Researcher: The target is the ribonuclease VapC from Haloarculaceae: MILDACFLIDLLEGDDAAVAKLDEISDDLLVVPTLVYTEVAVGIDPETAAGKRFEEIMDGIPLAPYDGEATRHAVDVQRDLQSRGERIGAVDAMIAGIALARGEPIVTRNAGEFARTPVRVSPY
The starting design is a 66-residue, two-helix minibinder: SLTREYAEKHLRLIEEARRALDAIPGDDPEARRQEREAYEEFAEADRRLYEEFERRRAERRRAAAA

Predicted complex (target, then binder):
Amino acid sequence: MILDACFLIDLLEGDDAAVAKLDEISDDLLVVPTLVYTEVAVGIDPETAAGKRFEEIMDGIPLAPYDGEATRHAVDVQRDLQSRGERIGAVDAMIAGIALARGEPIVTRNAGEFARTPVRVSPY
Amino acid sequence: SLTREYAEKHLRLIEEARRALDAIPGDDPEARRQEREAYEEFAEADRRLYEEFERRRAERRRAAAA
């Protein structure tokens, strides 16, 4: 299960749906893309309670780096979407590439961002 | 902090990749080669930074457990 930025932010805020989703998937292998980690981390002061909670959550979840196999998928996804006039952002294409390379769904509140890609989505 | 140091360096790599990808005109074979190269360059830089970050995180975890 690939966790996206909105899921991590919702967890940090104690959102009931995000907490329930985490409990539901607690037996799955969870990973956070490095791209997602950075997106959340730049918005958090590490010296605050939120920053310390973020560190605690992330200490238990492995990071998934962007790599060459993810590149192949990211390139393929964007070309397919561009042929339909539906390109997504470069970062979203990279995240999709990671999910496709691993054969795993993305846990997200916003299924629409990936709806036109082959990426499986696990909404909450 | 280790998190802040990583995130700031990583954000710069991400923004550089985004700008390079956004600057590629069209969808001809040359544009497609340039796009692949930009993604591959980012993947290598991202991997190096990630490996350094993970080594430092793992070391901090071991020190705290001792």
Where does it sit?

Modeller: Across several target helices and adjoining loops. Structures and outcomes alike come from computation, with no assay behind them. Each step is compared with the parent, the best design so far.

Researcher: Should Glu40→Leu with Arg47→Gln be avoided?

Modeller: No, predicted binding improves, making this the parent. On the second helix, Leu40 rests against target Thr71, which glutamate only grazed, and Gln47 meets target Pro65, where arginine had no steady partner. Either could help.

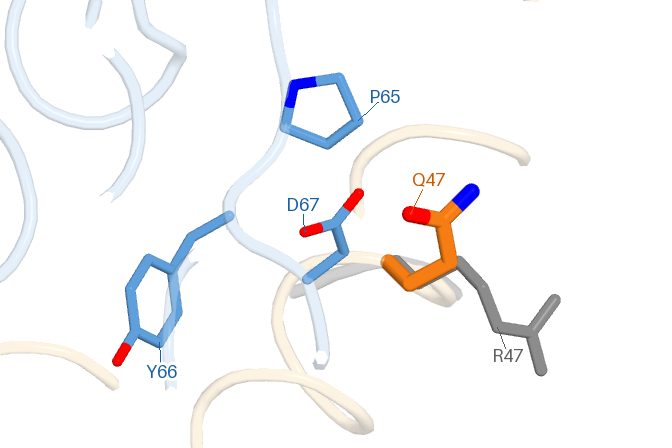
Arg47→Gln near target Pro65, Tyr66 and Asp67, with the old side chain gray, the new orange and target residues blue. The close-ups each come from a single predicted structure, whose polar contacts are dashed; the text counts only contacts that most of the models share.

Researcher: Might Ala7→Phe with Phe42→Val bind more poorly?

Modeller: Yes, poorer binding is expected. Phe7, on the first helix, gains contacts around target Ala41, but binder Thr3 loses its hydrogen bonds to target Tyr37 and Glu55. The smaller Val42 keeps target Tyr66 and Met94 but loses Leu35.

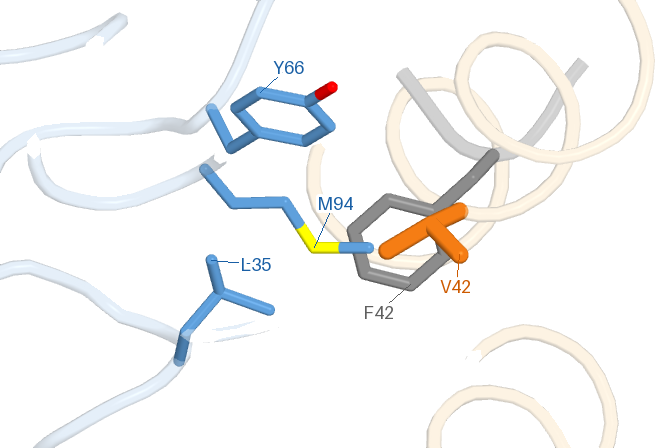
Phe42→Val beside target Leu35, Tyr66 and Met94.

Researcher: Rank Ile14→Val, Arg36→Met, Phe42→Ile and Gln47→Asn together against the parent.

Modeller: The parent is predicted to bind far more strongly. Positions 14 and 42 both withdraw from target Leu35, probably loosening the hydrophobic center. Met36 retains target Val75, while Asn47 trades target Pro65 for a backbone hydrogen bond at Tyr66.

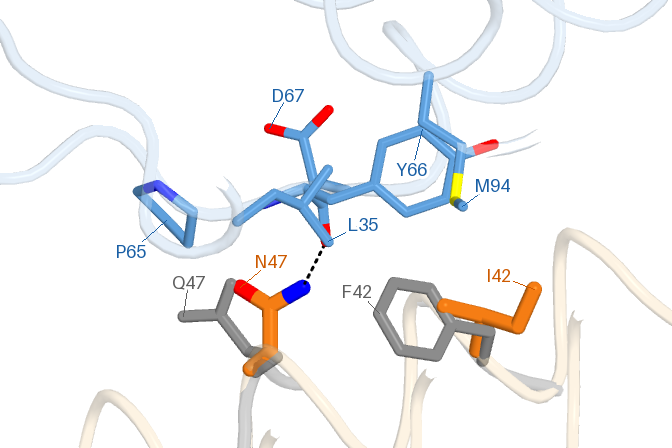
Phe42→Ile and Gln47→Asn among target Leu35, Pro65, Tyr66 and Met94.

Researcher: Should Arg32→Glu with Phe53→Leu be avoided?

Modeller: Yes, predicted binding drops. Glu32 removes a like-charge pairing with target Arg79, but Leu53 scarcely reaches target Tyr37 and Leu63. Losing the ring's packing may outweigh the charge relief.

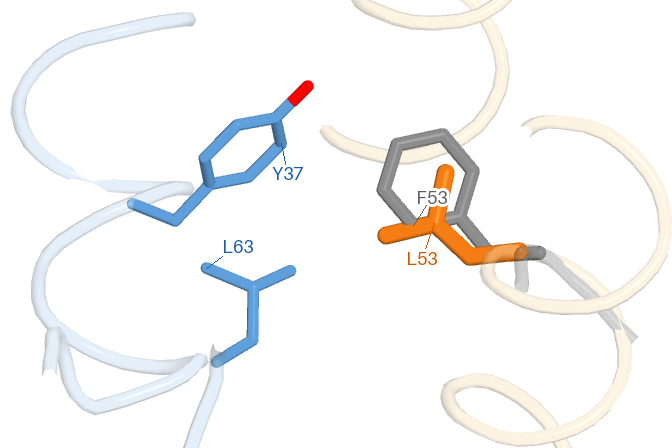
Phe53→Leu beside target Tyr37 and Leu63.

Researcher: Might Arg4→Glu, Glu35→Gln, Phe53→Tyr and Glu54→Ile together weaken binding?

Modeller: Yes, weaker binding is expected. Uncharged Gln35 loses the salt bridge to target Arg87, and Tyr53 exchanges packing against target Tyr37 and Leu63 for a hydrogen bond to Tyr37. Glu4 still meets target Pro46, and Ile54 has no steady partner.

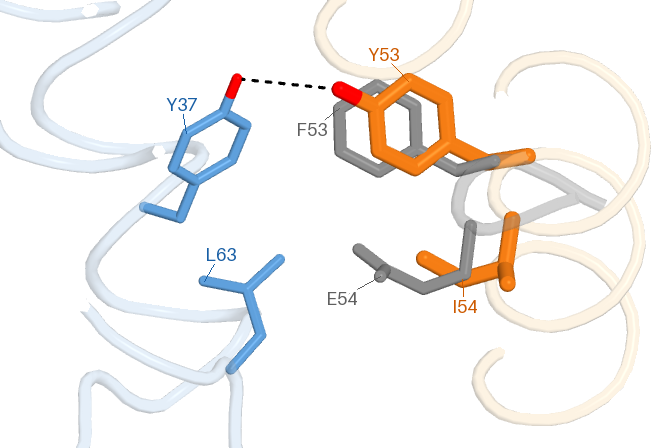
Phe53→Tyr and Glu54→Ile with target Tyr37 and Leu63.

Researcher: Which binds more strongly, the parent or Ala43→Ile with Glu51→Arg?

Modeller: The variant is predicted to, and becomes the parent. Ile43 touches target Tyr66 and Asp67 as alanine did, and position 51 stays unengaged. Elsewhere, binder Arg18, Leu21 and Asp22 gain contacts around target Ala90 and Val91, while binder Glu35 and Asp46 lose polar ones. The cause is unclear.

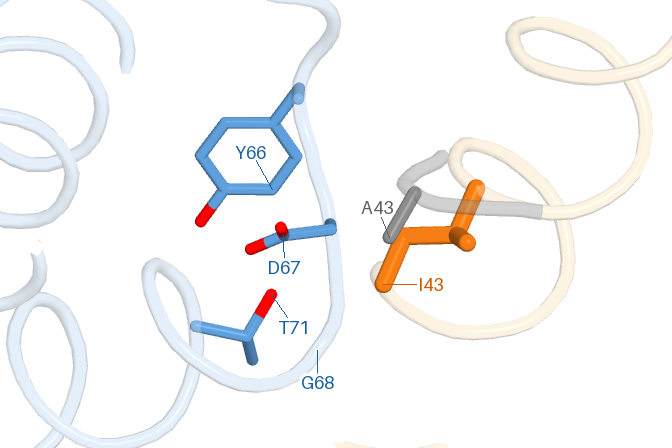
Ala43→Ile near target Tyr66, Asp67 and Thr71.

Researcher: Should Leu11→Val with Arg18→Trp be avoided?

Modeller: Yes, predicted binding falls sharply. The shorter Val11 only brushes target Val42, and Trp18 meets target Ala90 instead of Val91. Binder Ile14, Leu21 and Asp22 also lose contacts, suggesting a poorly seated first helix.

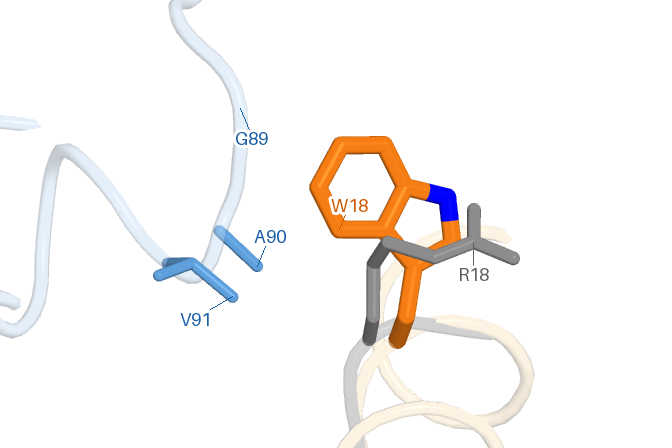
Arg18→Trp beside target Gly89, Ala90 and Val91.

Researcher: Might Ala7→Arg with Ile14→Leu bind more poorly?

Modeller: Yes, far poorer binding is expected. The binder cannot be placed reliably, so its new contacts are unknown. Arginine may crowd alanine's spot near target Ala41, or leucine may fit target Leu35 and Thr38 less well.

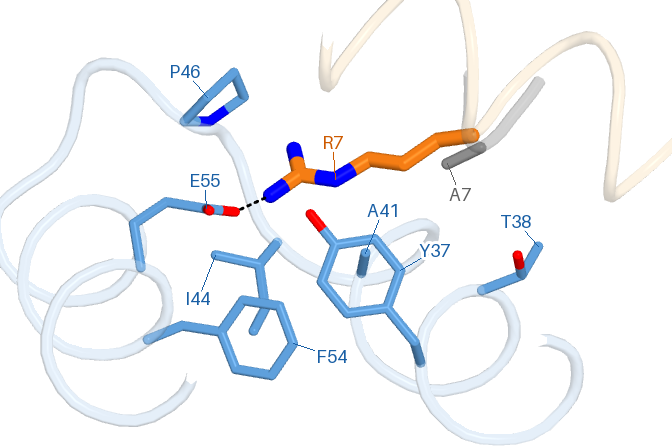
Ala7→Arg with target Tyr37, Thr38, Ala41 and Glu55.

Researcher: Rank Ala17→Thr with Leu21→Asn against the parent.

Modeller: The parent's predicted binding is much stronger. Polar Asn21 gives up leucine's contact with target Ala90, and Thr17 loses a faint touch on target Met94. Both new residues also favor helices less, which could contribute.

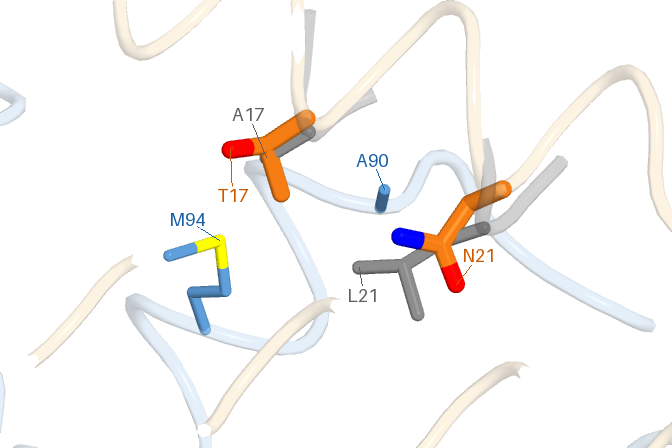
Leu21→Asn and Ala17→Thr with target Ala90 and Met94.

Researcher: Should Ala17→Gly with Arg57→Tyr be avoided?

Modeller: Yes, modelled binding drops steeply. Tyr57 loses arginine's salt bridge to target Asp59 and its hydrogen bond to the target's Met58 backbone. Flexible glycine may also destabilize the first helix, so neither takes the blame alone.

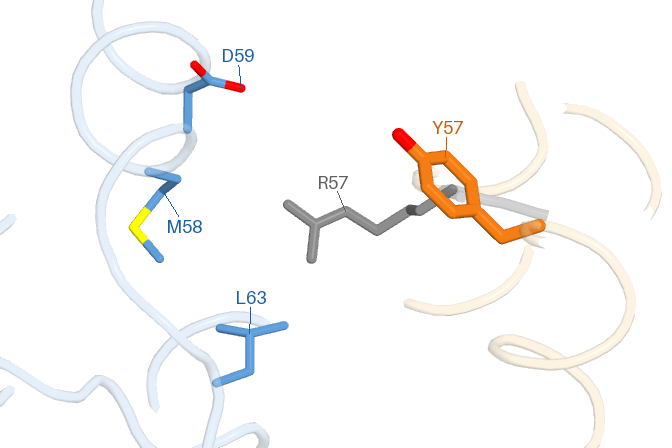
Arg57→Tyr with target Met58, Asp59 and Leu63.

Researcher: Might Ala7→Met, Gly26→Asp, Phe42→Met and Arg61→His together weaken binding?

Modeller: Yes, a large loss is expected. No trustworthy arrangement emerges to explain it. In the parent, Phe42 covers a hydrophobic patch and the loop backbone at Gly26 bonds to target Gln82, while Ala7 and Arg61 make only glancing contact.

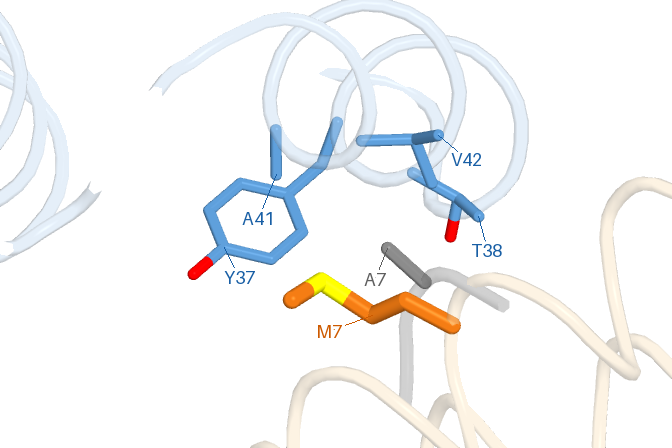
Ala7→Met with target Tyr37, Thr38, Ala41 and Val42.

Researcher: How does Gln47→Arg with Phe53→Tyr rank against the parent?

Modeller: The parent is predicted to bind more strongly. Arg47 loses glutamine's light contact with target Tyr66 and Asp67, and Tyr53 only skims target Tyr37. Its added hydroxyl may suit that surface poorly.

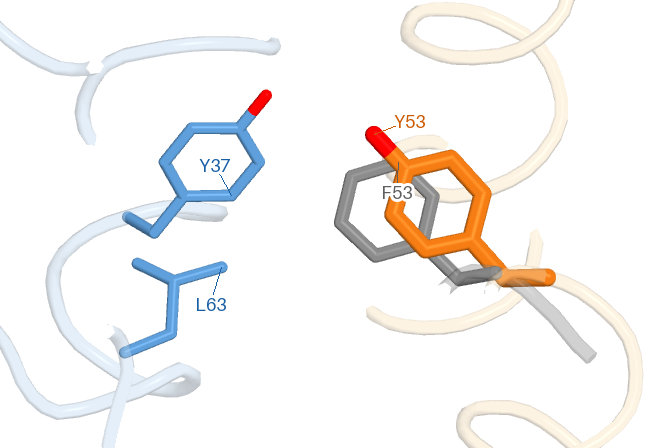
Phe53→Tyr beside target Tyr37 and Leu63.

Researcher: Should Ala7→Arg with Phe42→Ile be avoided?

Modeller: Yes, computed binding is far weaker. Arg7 lies against target Ala41, but binder Thr3 loses its bonds to target Tyr37 and Glu55, and Ile42 misses target Leu35. This echoes the step pairing Phe7 with Val42.

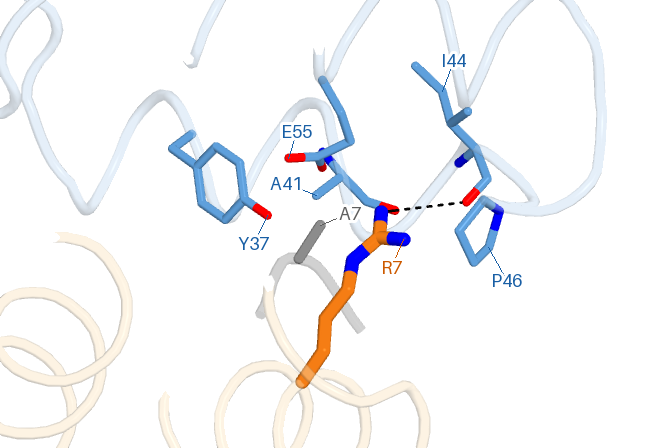
Ala7→Arg near target Tyr37, Ala41 and Glu55, with the old binder laid onto the new pose.

Researcher: Might Arg4→Gln with Ile43→Ala bind more poorly?

Modeller: No, similar binding is expected, and the parent stays. Gln4 gains a hydrogen bond to the target's Ala41 backbone, while contacts around target Ala90 disappear. Ala43 still meets target Tyr66 and Asp67, suggesting that isoleucine's bulk is dispensable.

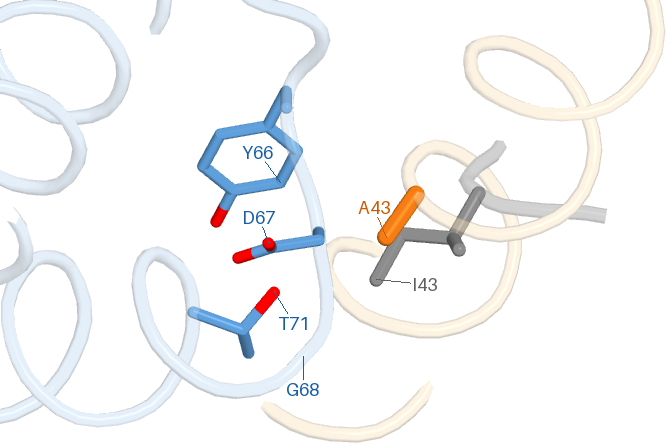
Ile43→Ala near target Tyr66, Asp67 and Thr71.

Researcher: Rank Glu41→Thr, Ile43→Ala, Tyr50→Leu and Arg57→Lys together against the parent.

Modeller: The variant has stronger predicted binding and becomes the parent. Leu50 keeps tyrosine's contacts with target Thr34, Leu63 and Pro65, Ala43 keeps its partners, and position 41 still has none. Lys57 loses arginine's bonds, so those appear inessential. Binder Glu35, Leu40 and Asp46 regain contacts with target Arg87, Thr71 and Thr34, respectively. The second helix may sit better, though no single change earns the credit.

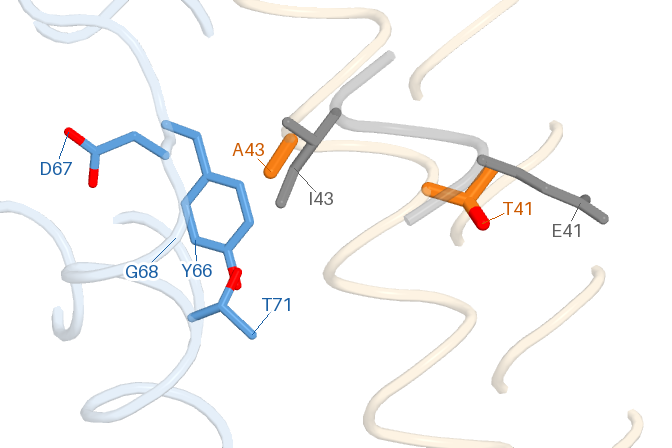
Ile43→Ala and Glu41→Thr with target Tyr66, Asp67 and Thr71.

Researcher: Should Ala7→Val with Glu35→Gln be avoided?

Modeller: Not necessarily; the pair is predicted to be neutral, and the parent stays. Val7 makes firmer contact with target Val42, and binder Arg61 pairs with target Asp59. These gains may offset losing binder Thr3's hydrogen bonds and the salt bridge to target Arg87.

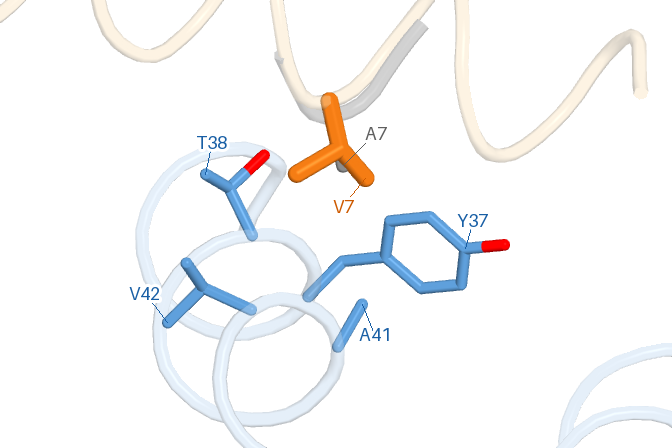
Ala7→Val beside target Tyr37, Thr38, Ala41 and Val42.

Researcher: Which design is best overall?

Modeller: The one carrying Glu40→Leu, Glu41→Thr, Arg47→Gln, Tyr50→Leu, Glu51→Arg and Arg57→Lys, predicted to bind far better than the start: SLTREYAEKHLRLIEEARRALDAIPGDDPEARRQEREAYLTFAEADQRLLREFERRKAERRRAAAA

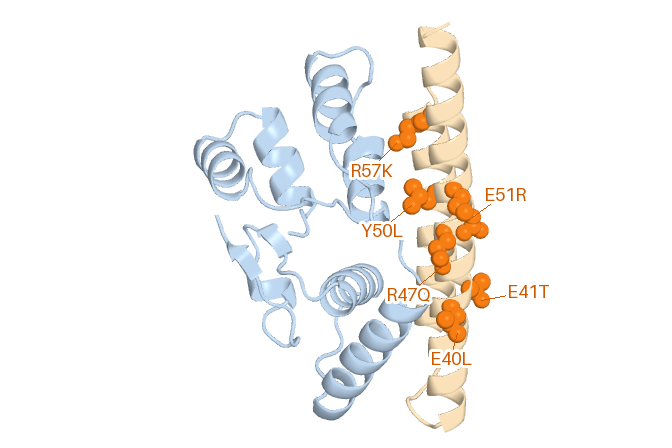
The final complex, with the target pale blue, the binder pale orange and side chains that differ from the start as orange spheres.

Researcher: What does this target want from a binder?

Modeller: The changes came in groups, so individual preferences are inferred. The predictions favor a hydrophobic center, with binder Phe42 spanning target Leu35, Tyr66 and Met94, binder Ile14 sharing Leu35, and binder Leu11 reaching target Val42. Further along, they favor Phe53 against target Tyr37, leucines at 40 and 50, and Gln47 beside target Pro65. Alanine suffices at 43.

Binder Tyr39 adds aromatic packing, while Thr3, His10 and Asp46 supply hydrogen bonds, though none was varied. The salt bridges from binder positions 35 and 57 look negotiable.

The predictions disfavor designs that put anything larger than valine at 7, shorten the side chains at 11 or 14, replace either phenylalanine at 42 or 53, or place poor helix formers at 17 and 21.